Design review of a minibinder against an OmpR/PhoB-type domain

The target was an OmpR/PhoB-type domain-containing protein from Massilia.

Target sequence: MMGTMTRDERAGYTLSFADFDIEPRLRRLSRGGAVVRIGARAFDILWLLAEAPGQVLEHRYLLERAWAGRVVGEANLRVQIAALRRALDVEGVERYILNVPGRGYLLTAAVVRR

Starting binder sequence: RDEESKYAYIVLRFKGRDFVFPYKKTFTGKQARRAFRKRLRKWAEYYNLSDSEVKEFFRQFEEALKKQ

Predicted structure:
């Protein structure tokens, strides 16, 4: 798959966008070095989006990956996206997670893998 | 408030994947193109795109922009 990195949590890489850092090995989201607390499902969704910057990830794909294939409704995804938007929204501007109607979600920010 | 309604979207198809570039509906074509070039450089770095792949993204962008 073009540009999609493995989800090996044991790898010590970091995905960075704006002032945020995602550290999959530690399952940690931080902003400017300070931990940002989010639930496990929200973290998994953010990680999926940040591994594929610019690519729209469909609702079904996100549900399947973040809920380990359990059958859950789209309302669960919307709850987690809302939680992510709140966690990433420092100044009242929601600019990082974009809903593409009828398609899915994408991370709009540029991402650096290091 | 509906932040998504302020954006136009350009969909780019590449190697079986859909990339989406959002830009403000108030942008001129020149502004959208400038913003896309900046983003495409970042995608090129992240995805290690070749020069021909970058050109193909830009070709699709220009075609889609004309349809807007």

All structures and outcomes here were predicted by models, and none was tested experimentally.

In the first trial, V20->D/R39->W/W43->Y likely made the binder far looser than the starting design, which remained the running best. V20, on the binder's second strand, had paired backbones with target G54 and rested against V56 and L106. In its first helix, R39 had hydrogen-bonded to the target's T108 backbone and W43 had touched G54. The variant could not be placed reliably; a charge beside hydrophobic residues may have contributed.

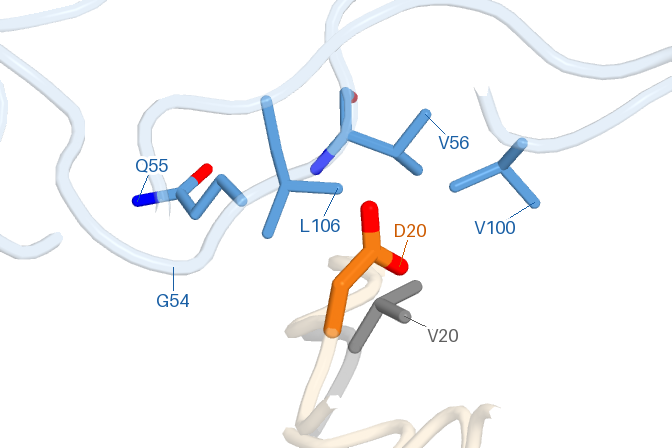
V20->D is overlaid on the earlier pose near G54, V56 and L106, with the old side chain gray, the new one orange and target residues blue. Dashes in these pictures mark polar contacts in a single prediction; the discussion ignores those that don't recur across predictions.

In the E4->Y/Y7->L/P22->N variant, predicted binding was about as strong as in the running best, which was retained. Binder loop position 4 lost its salt bridge to target R85 but still touched L98, as did N22. L7 gave up a marginal contact with L98. That salt bridge therefore seemed dispensable in this combination.

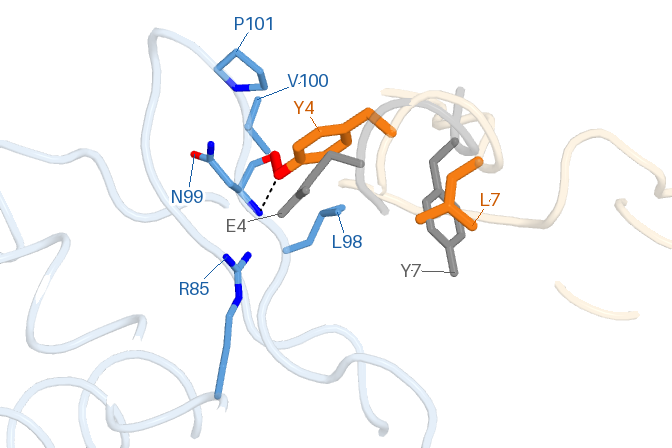
E4->Y and Y7->L are shown with target R85, L98 and N99.

The binder was next altered by E4->D/Y9->I/K24->R/Y46->F. Its predicted grip tightened, and this became the running best. D4 formed salt bridges with both R85 and R95 of the target. Helix residue F46 gave up tyrosine's hydrogen bond to the target's E51 backbone, but added L15 and R113 to its contacts with E51, P53 and V111. I9 only grazed the target, and R24 stayed clear. Better charge pairing and a better-seated ring were both plausible, though neither was isolated.

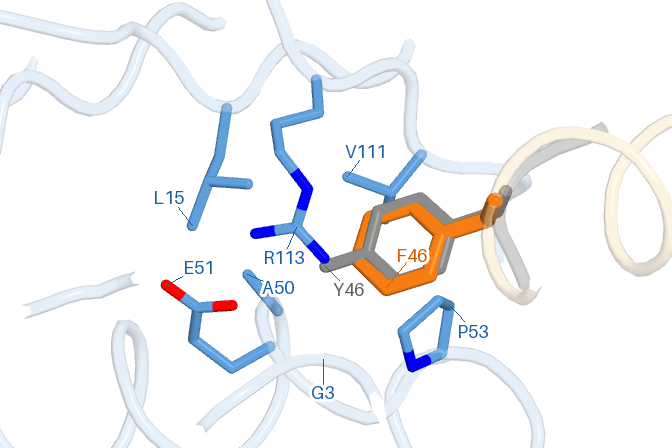
Y46->F is shown with target L15, E51, P53, V111 and R113.

D18->Q/F19->Y/F46->L/Y47->L likely made the binder far looser than the running best and was discarded. The binder shifted, losing the backbone bonds from its D18 and V20 to target V56 and G54, along with the salt bridge from D18 to R103. Both new leucines left target P53 for the area around A110. The aromatic rings may have helped hold the strand in register.

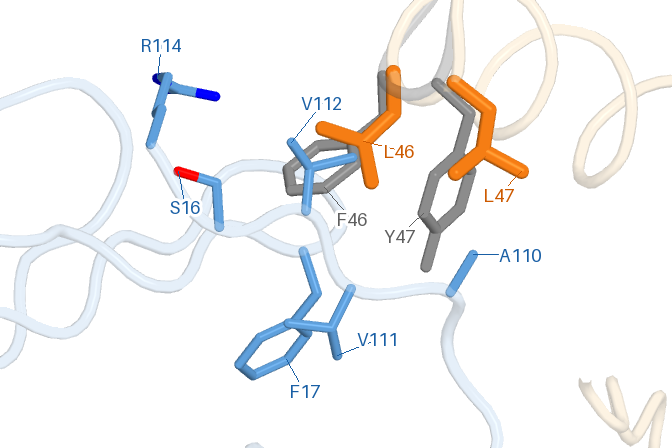
F46->L and Y47->L are shown near target S16, A110 and V112, with the old binder overlaid on the new pose.

In the D4->E/V20->I/F46->L variant, the predicted bond with the target was far weaker than in the running best, and no dependable pose emerged. Glutamate at binder position 4 had been tolerated at the start, so suspicion fell on the other replacements. Isoleucine added bulk where V20 met target V56, V100 and L106, while leucine removed the flat ring beside P53.

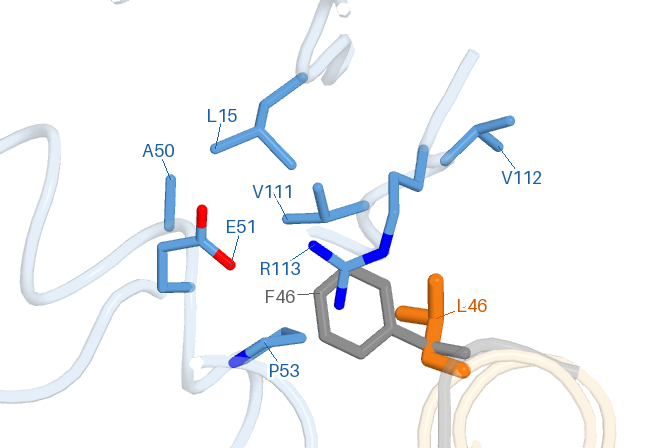
F46->L is overlaid on the earlier pose near target L15, P53 and V111.

The binder was altered by V11->I/K15->Y/R17->Y/F46->L. Its predicted grip loosened greatly, and its position became uncertain. Binder V11 had only brushed target R103, K15 had made no lasting contact, and R17 had leaned on Q55. F46 had much the broadest contact, making its loss the likeliest cause.

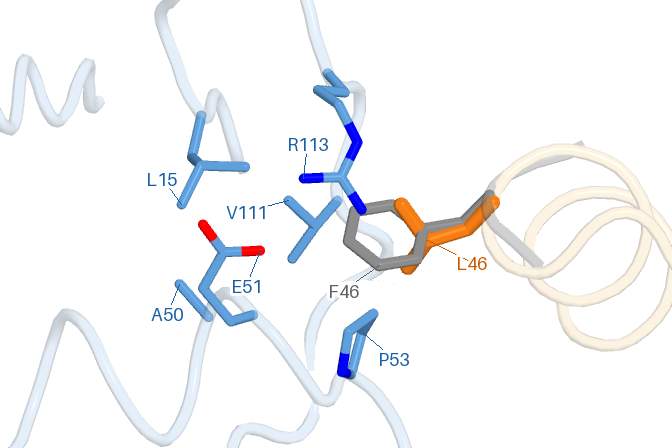
F46->L is set on the earlier pose beside target E51, P53 and R113.

D18->N/F19->K/R39->H/K42->E likely left the binder far looser than the running best. Binder H39 still hydrogen-bonded to the target's T108 backbone, and E42 still touched A110. The strand changed more: N18 lost both the backbone bond to target V56 and the salt bridge to R103, and K19 lost Q55. A neutral amide apparently could not stand in for aspartate, although the other replacements clouded that inference.

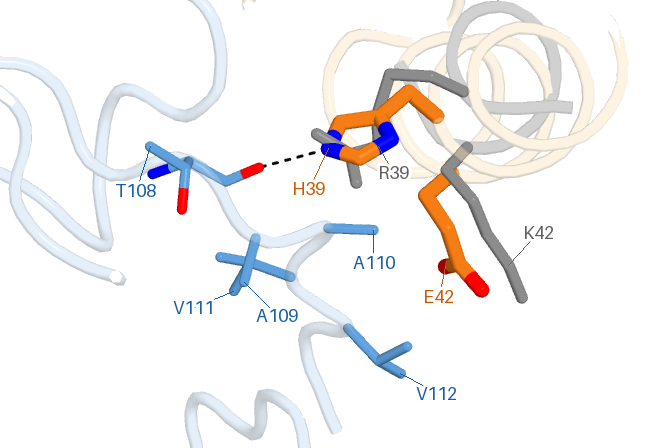
R39->H and K42->E are shown with target T108, A109 and A110.

In the D18->Q/Y47->A/L49->F variant, predicted binding was far weaker than in the running best, with no trustworthy pose. Binder L49 had lain away from the target. Glutamine removed the charge facing target R103, while alanine removed a tyrosine that had covered A52 and P53 and hydrogen-bonded to Q55 and the P53 backbone. Either loss could have mattered.

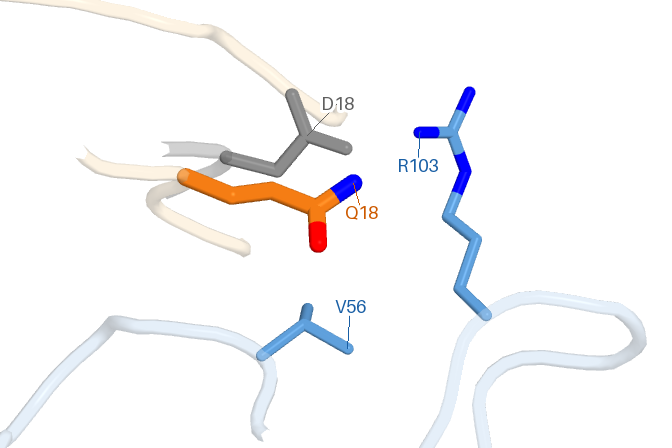
D18->Q is overlaid on the earlier pose near target V56 and R103.

The binder was altered by V11->P/F19->Y/F46->M/Y47->F. Its modelled grip loosened sharply, and no placement was convincing. Proline removed a backbone hydrogen-bond donor from the binder's first strand and may have disturbed the fold. The helix also lost the ring at 46 and the hydroxyl at 47, both beside target P53.

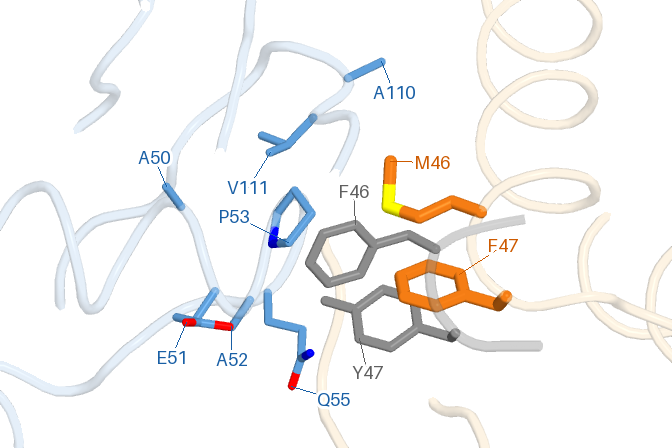
F46->M and Y47->F are shown with target E51, P53, Q55 and V111.

D4->Q/F19->S/W43->T likely made the binder far looser than the running best. Binder Q4 traded its salt bridges with target R85 and R95 for a hydrogen bond to the N99 backbone. S19 hydrogen-bonded to the target's G54 backbone but no longer lay against Q55, and T43 lost contact. The new polar bonds apparently did not repay the lost charge and aromatic surface.

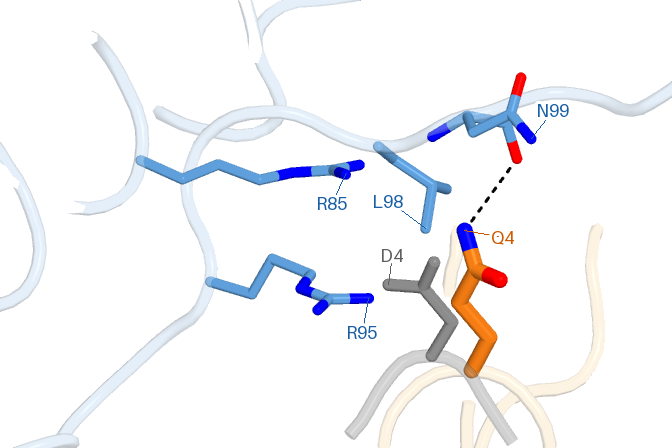
D4->Q is shown with target R85, R95, L98 and N99.

In the Y7->F/V20->S/F46->Y/Y47->V variant, the computed bond was far weaker than in the running best, and the pose was unresolved. Binder Y7 had been peripheral, and tyrosine at 46 had been tolerated at the start. Likelier causes were serine's hydroxyl facing target V56 and L106, or valine's inability to make the hydrogen bonds of Y47.

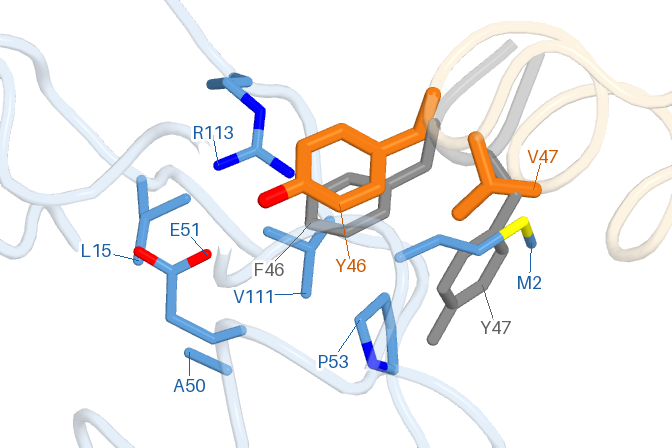
F46->Y and Y47->V are overlaid on the earlier pose near target E51, P53 and V111.

The binder was altered by K15->R/D18->E/Y47->F. Its predicted grip loosened greatly, though every replacement was conservative. Binder R15 stayed off the target. E18 kept the salt bridge to target R103 but lost the backbone bond to V56, and F47 still covered A52 and P53 but lost its hydrogen bonds. Charge and ring shape seemed insufficient without the right length and hydroxyl.

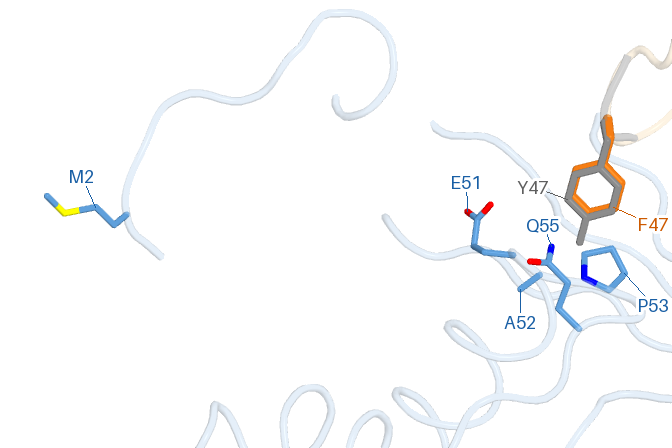
Y47->F is shown with target A52, P53 and Q55.

F19->Y/K42->E/Y47->H/L49->M likely made the binder looser than the running best, though less drastically. Binder H47 kept the contacts with target A52 and P53 and the hydrogen bond to the P53 backbone. It lost the bond to Q55, while Y19 gained one. E42 still touched target A110, and M49 made no steady contact. A ring able to donate a hydrogen bond may have partly replaced tyrosine.

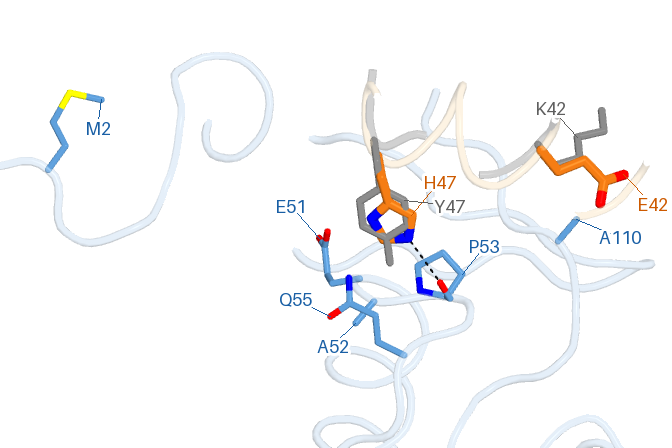
Y47->H and K42->E are shown with target P53, Q55 and A110.

In the V11->W/F19->S/P22->L/Y47->R variant, predicted binding was far weaker than in the running best, and the binder could not be reliably positioned. The rings of its F19 and Y47, which had met the target's A52 to Q55 loop, were both gone, as was the proline against L98 and T108. Bulky tryptophan in the first strand could also have strained the fold.

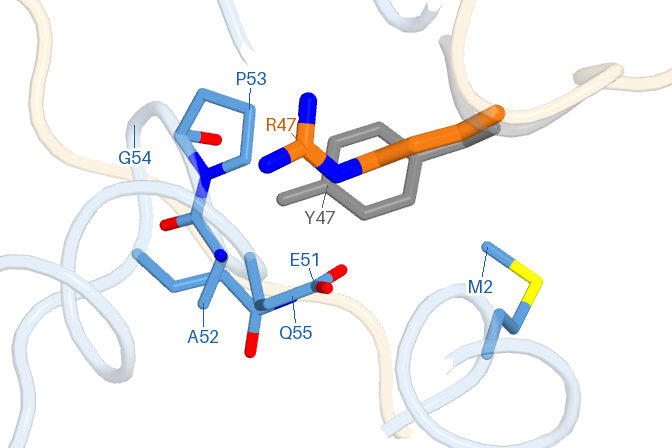
Y47->R is overlaid on the earlier pose near target A52, P53 and Q55.

The binder was altered by E3->L/D18->Y/F46->V/Y47->F. Its expected grip loosened severely, leaving no credible pose. The replacements removed the acids beside target R95 and R103, the ring against V111 and the hydroxyl near Q55. With so much changed, no single cause stood out.

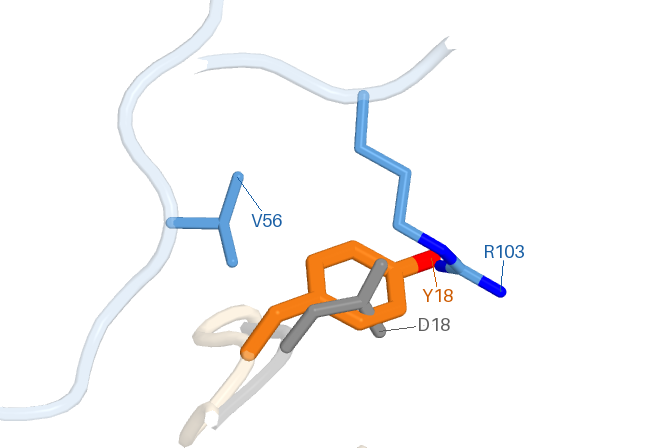
D18->Y is set on the earlier pose beside target V56 and R103.

V20->G/K42->D/W43->L likely made the binder tighter, and the variant became the running best. Binder G20 kept the backbone bond to target G54 while giving up contact with V56, V100 and L106. D42 still touched target A110, and L43 only skimmed P53 and G54. Binder D18 now rested on target V56, albeit near the like-charged E58, and Y7 met L98. Smaller side chains may have let the strand settle closer, but the contacts did not clearly explain the gain.

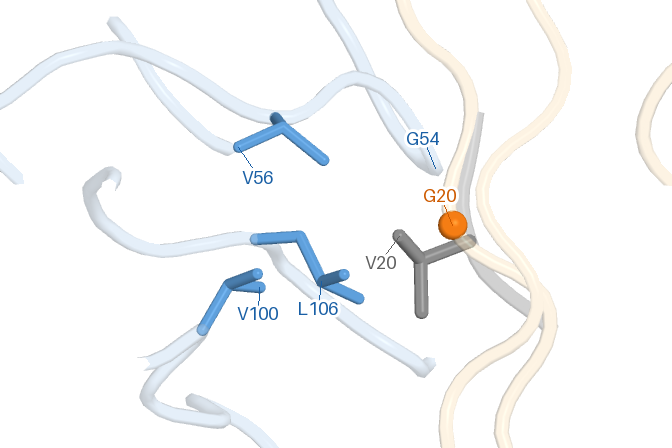
V20->G is shown with target G54, V56, V100 and L106.

In the R1->E/F21->L/A35->K variant, predicted binding was about as strong as in the running best, which was kept. Binder E1 and K35 gained salt bridges to target R85 and E94, respectively, while L21 stayed out of contact. However, D18 no longer rested on target V56, and R39 lost its bond to the T108 backbone. These changes may have cancelled, or the new bridges were too exposed to add much.

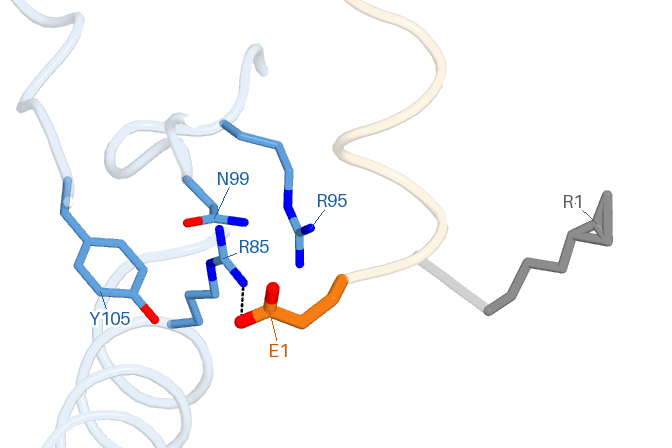
R1->E is shown near target R85 and R95, with the old binder overlaid on the new pose.

The binder was altered by R17->M/R39->V/F46->N/Y47->F. Its predicted grip loosened greatly, and no reliable pose was found. Binder R17 had touched target Q55, and R39 had hydrogen-bonded to the backbone of L107, T108 and A109, which valine's side chain could not do. Losing the ring at 46 and hydroxyl at 47 probably compounded the damage.

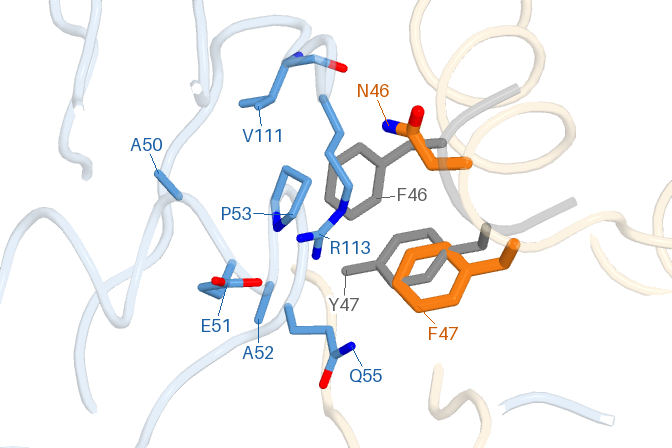
F46->N and Y47->F are overlaid on the earlier pose near target P53, Q55 and V111.

The best design overall carried E4->D/Y9->I/K24->R/Y46->F and V20->G/K42->D/W43->L. It was predicted to bind better than the start, with a confidently modelled interface.

Final binder sequence: RDEDSKYAIIVLRFKGRDFGFPYRKTFTGKQARRAFRKRLRDLAEFYNLSDSEVKEFFRQFEEALKKQ

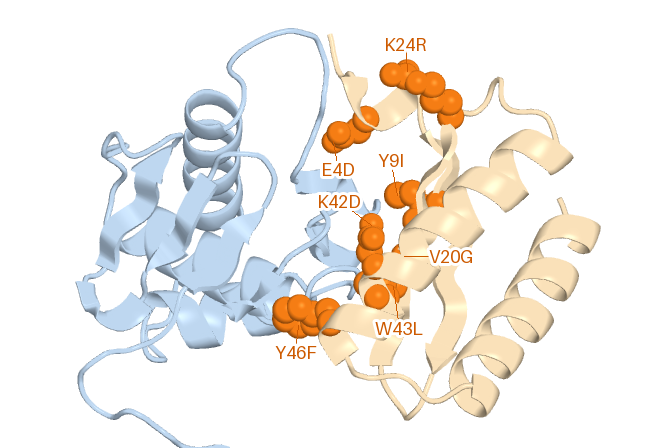
The final complex is shown with the target pale blue, the binder pale orange and side chains that differ from the start as orange spheres.

The predictions favored a binder strand paired with the target's G54 and V56 backbone. Binder position 18 suited aspartate, facing target R103, and 19 suited phenylalanine against Q55. Position 20 accepted valine and was glycine in the best design, whereas variants with aspartate, serine or isoleucine fared badly. On the helix, the predictions favored phenylalanine at 46 against target P53 and V111, tyrosine at 47 bonding to Q55 and the P53 backbone, and arginine at 39 reaching the backbone around T108. Aspartate at 4 suited target R85, though further peripheral salt bridges brought no net gain.

The changes to avoid were a non-aromatic residue at 46 and any replacement of D18 or Y47, since every such variant was predicted to bind worse. All replacements came in groups, so these preferences remained inferences from recurring patterns.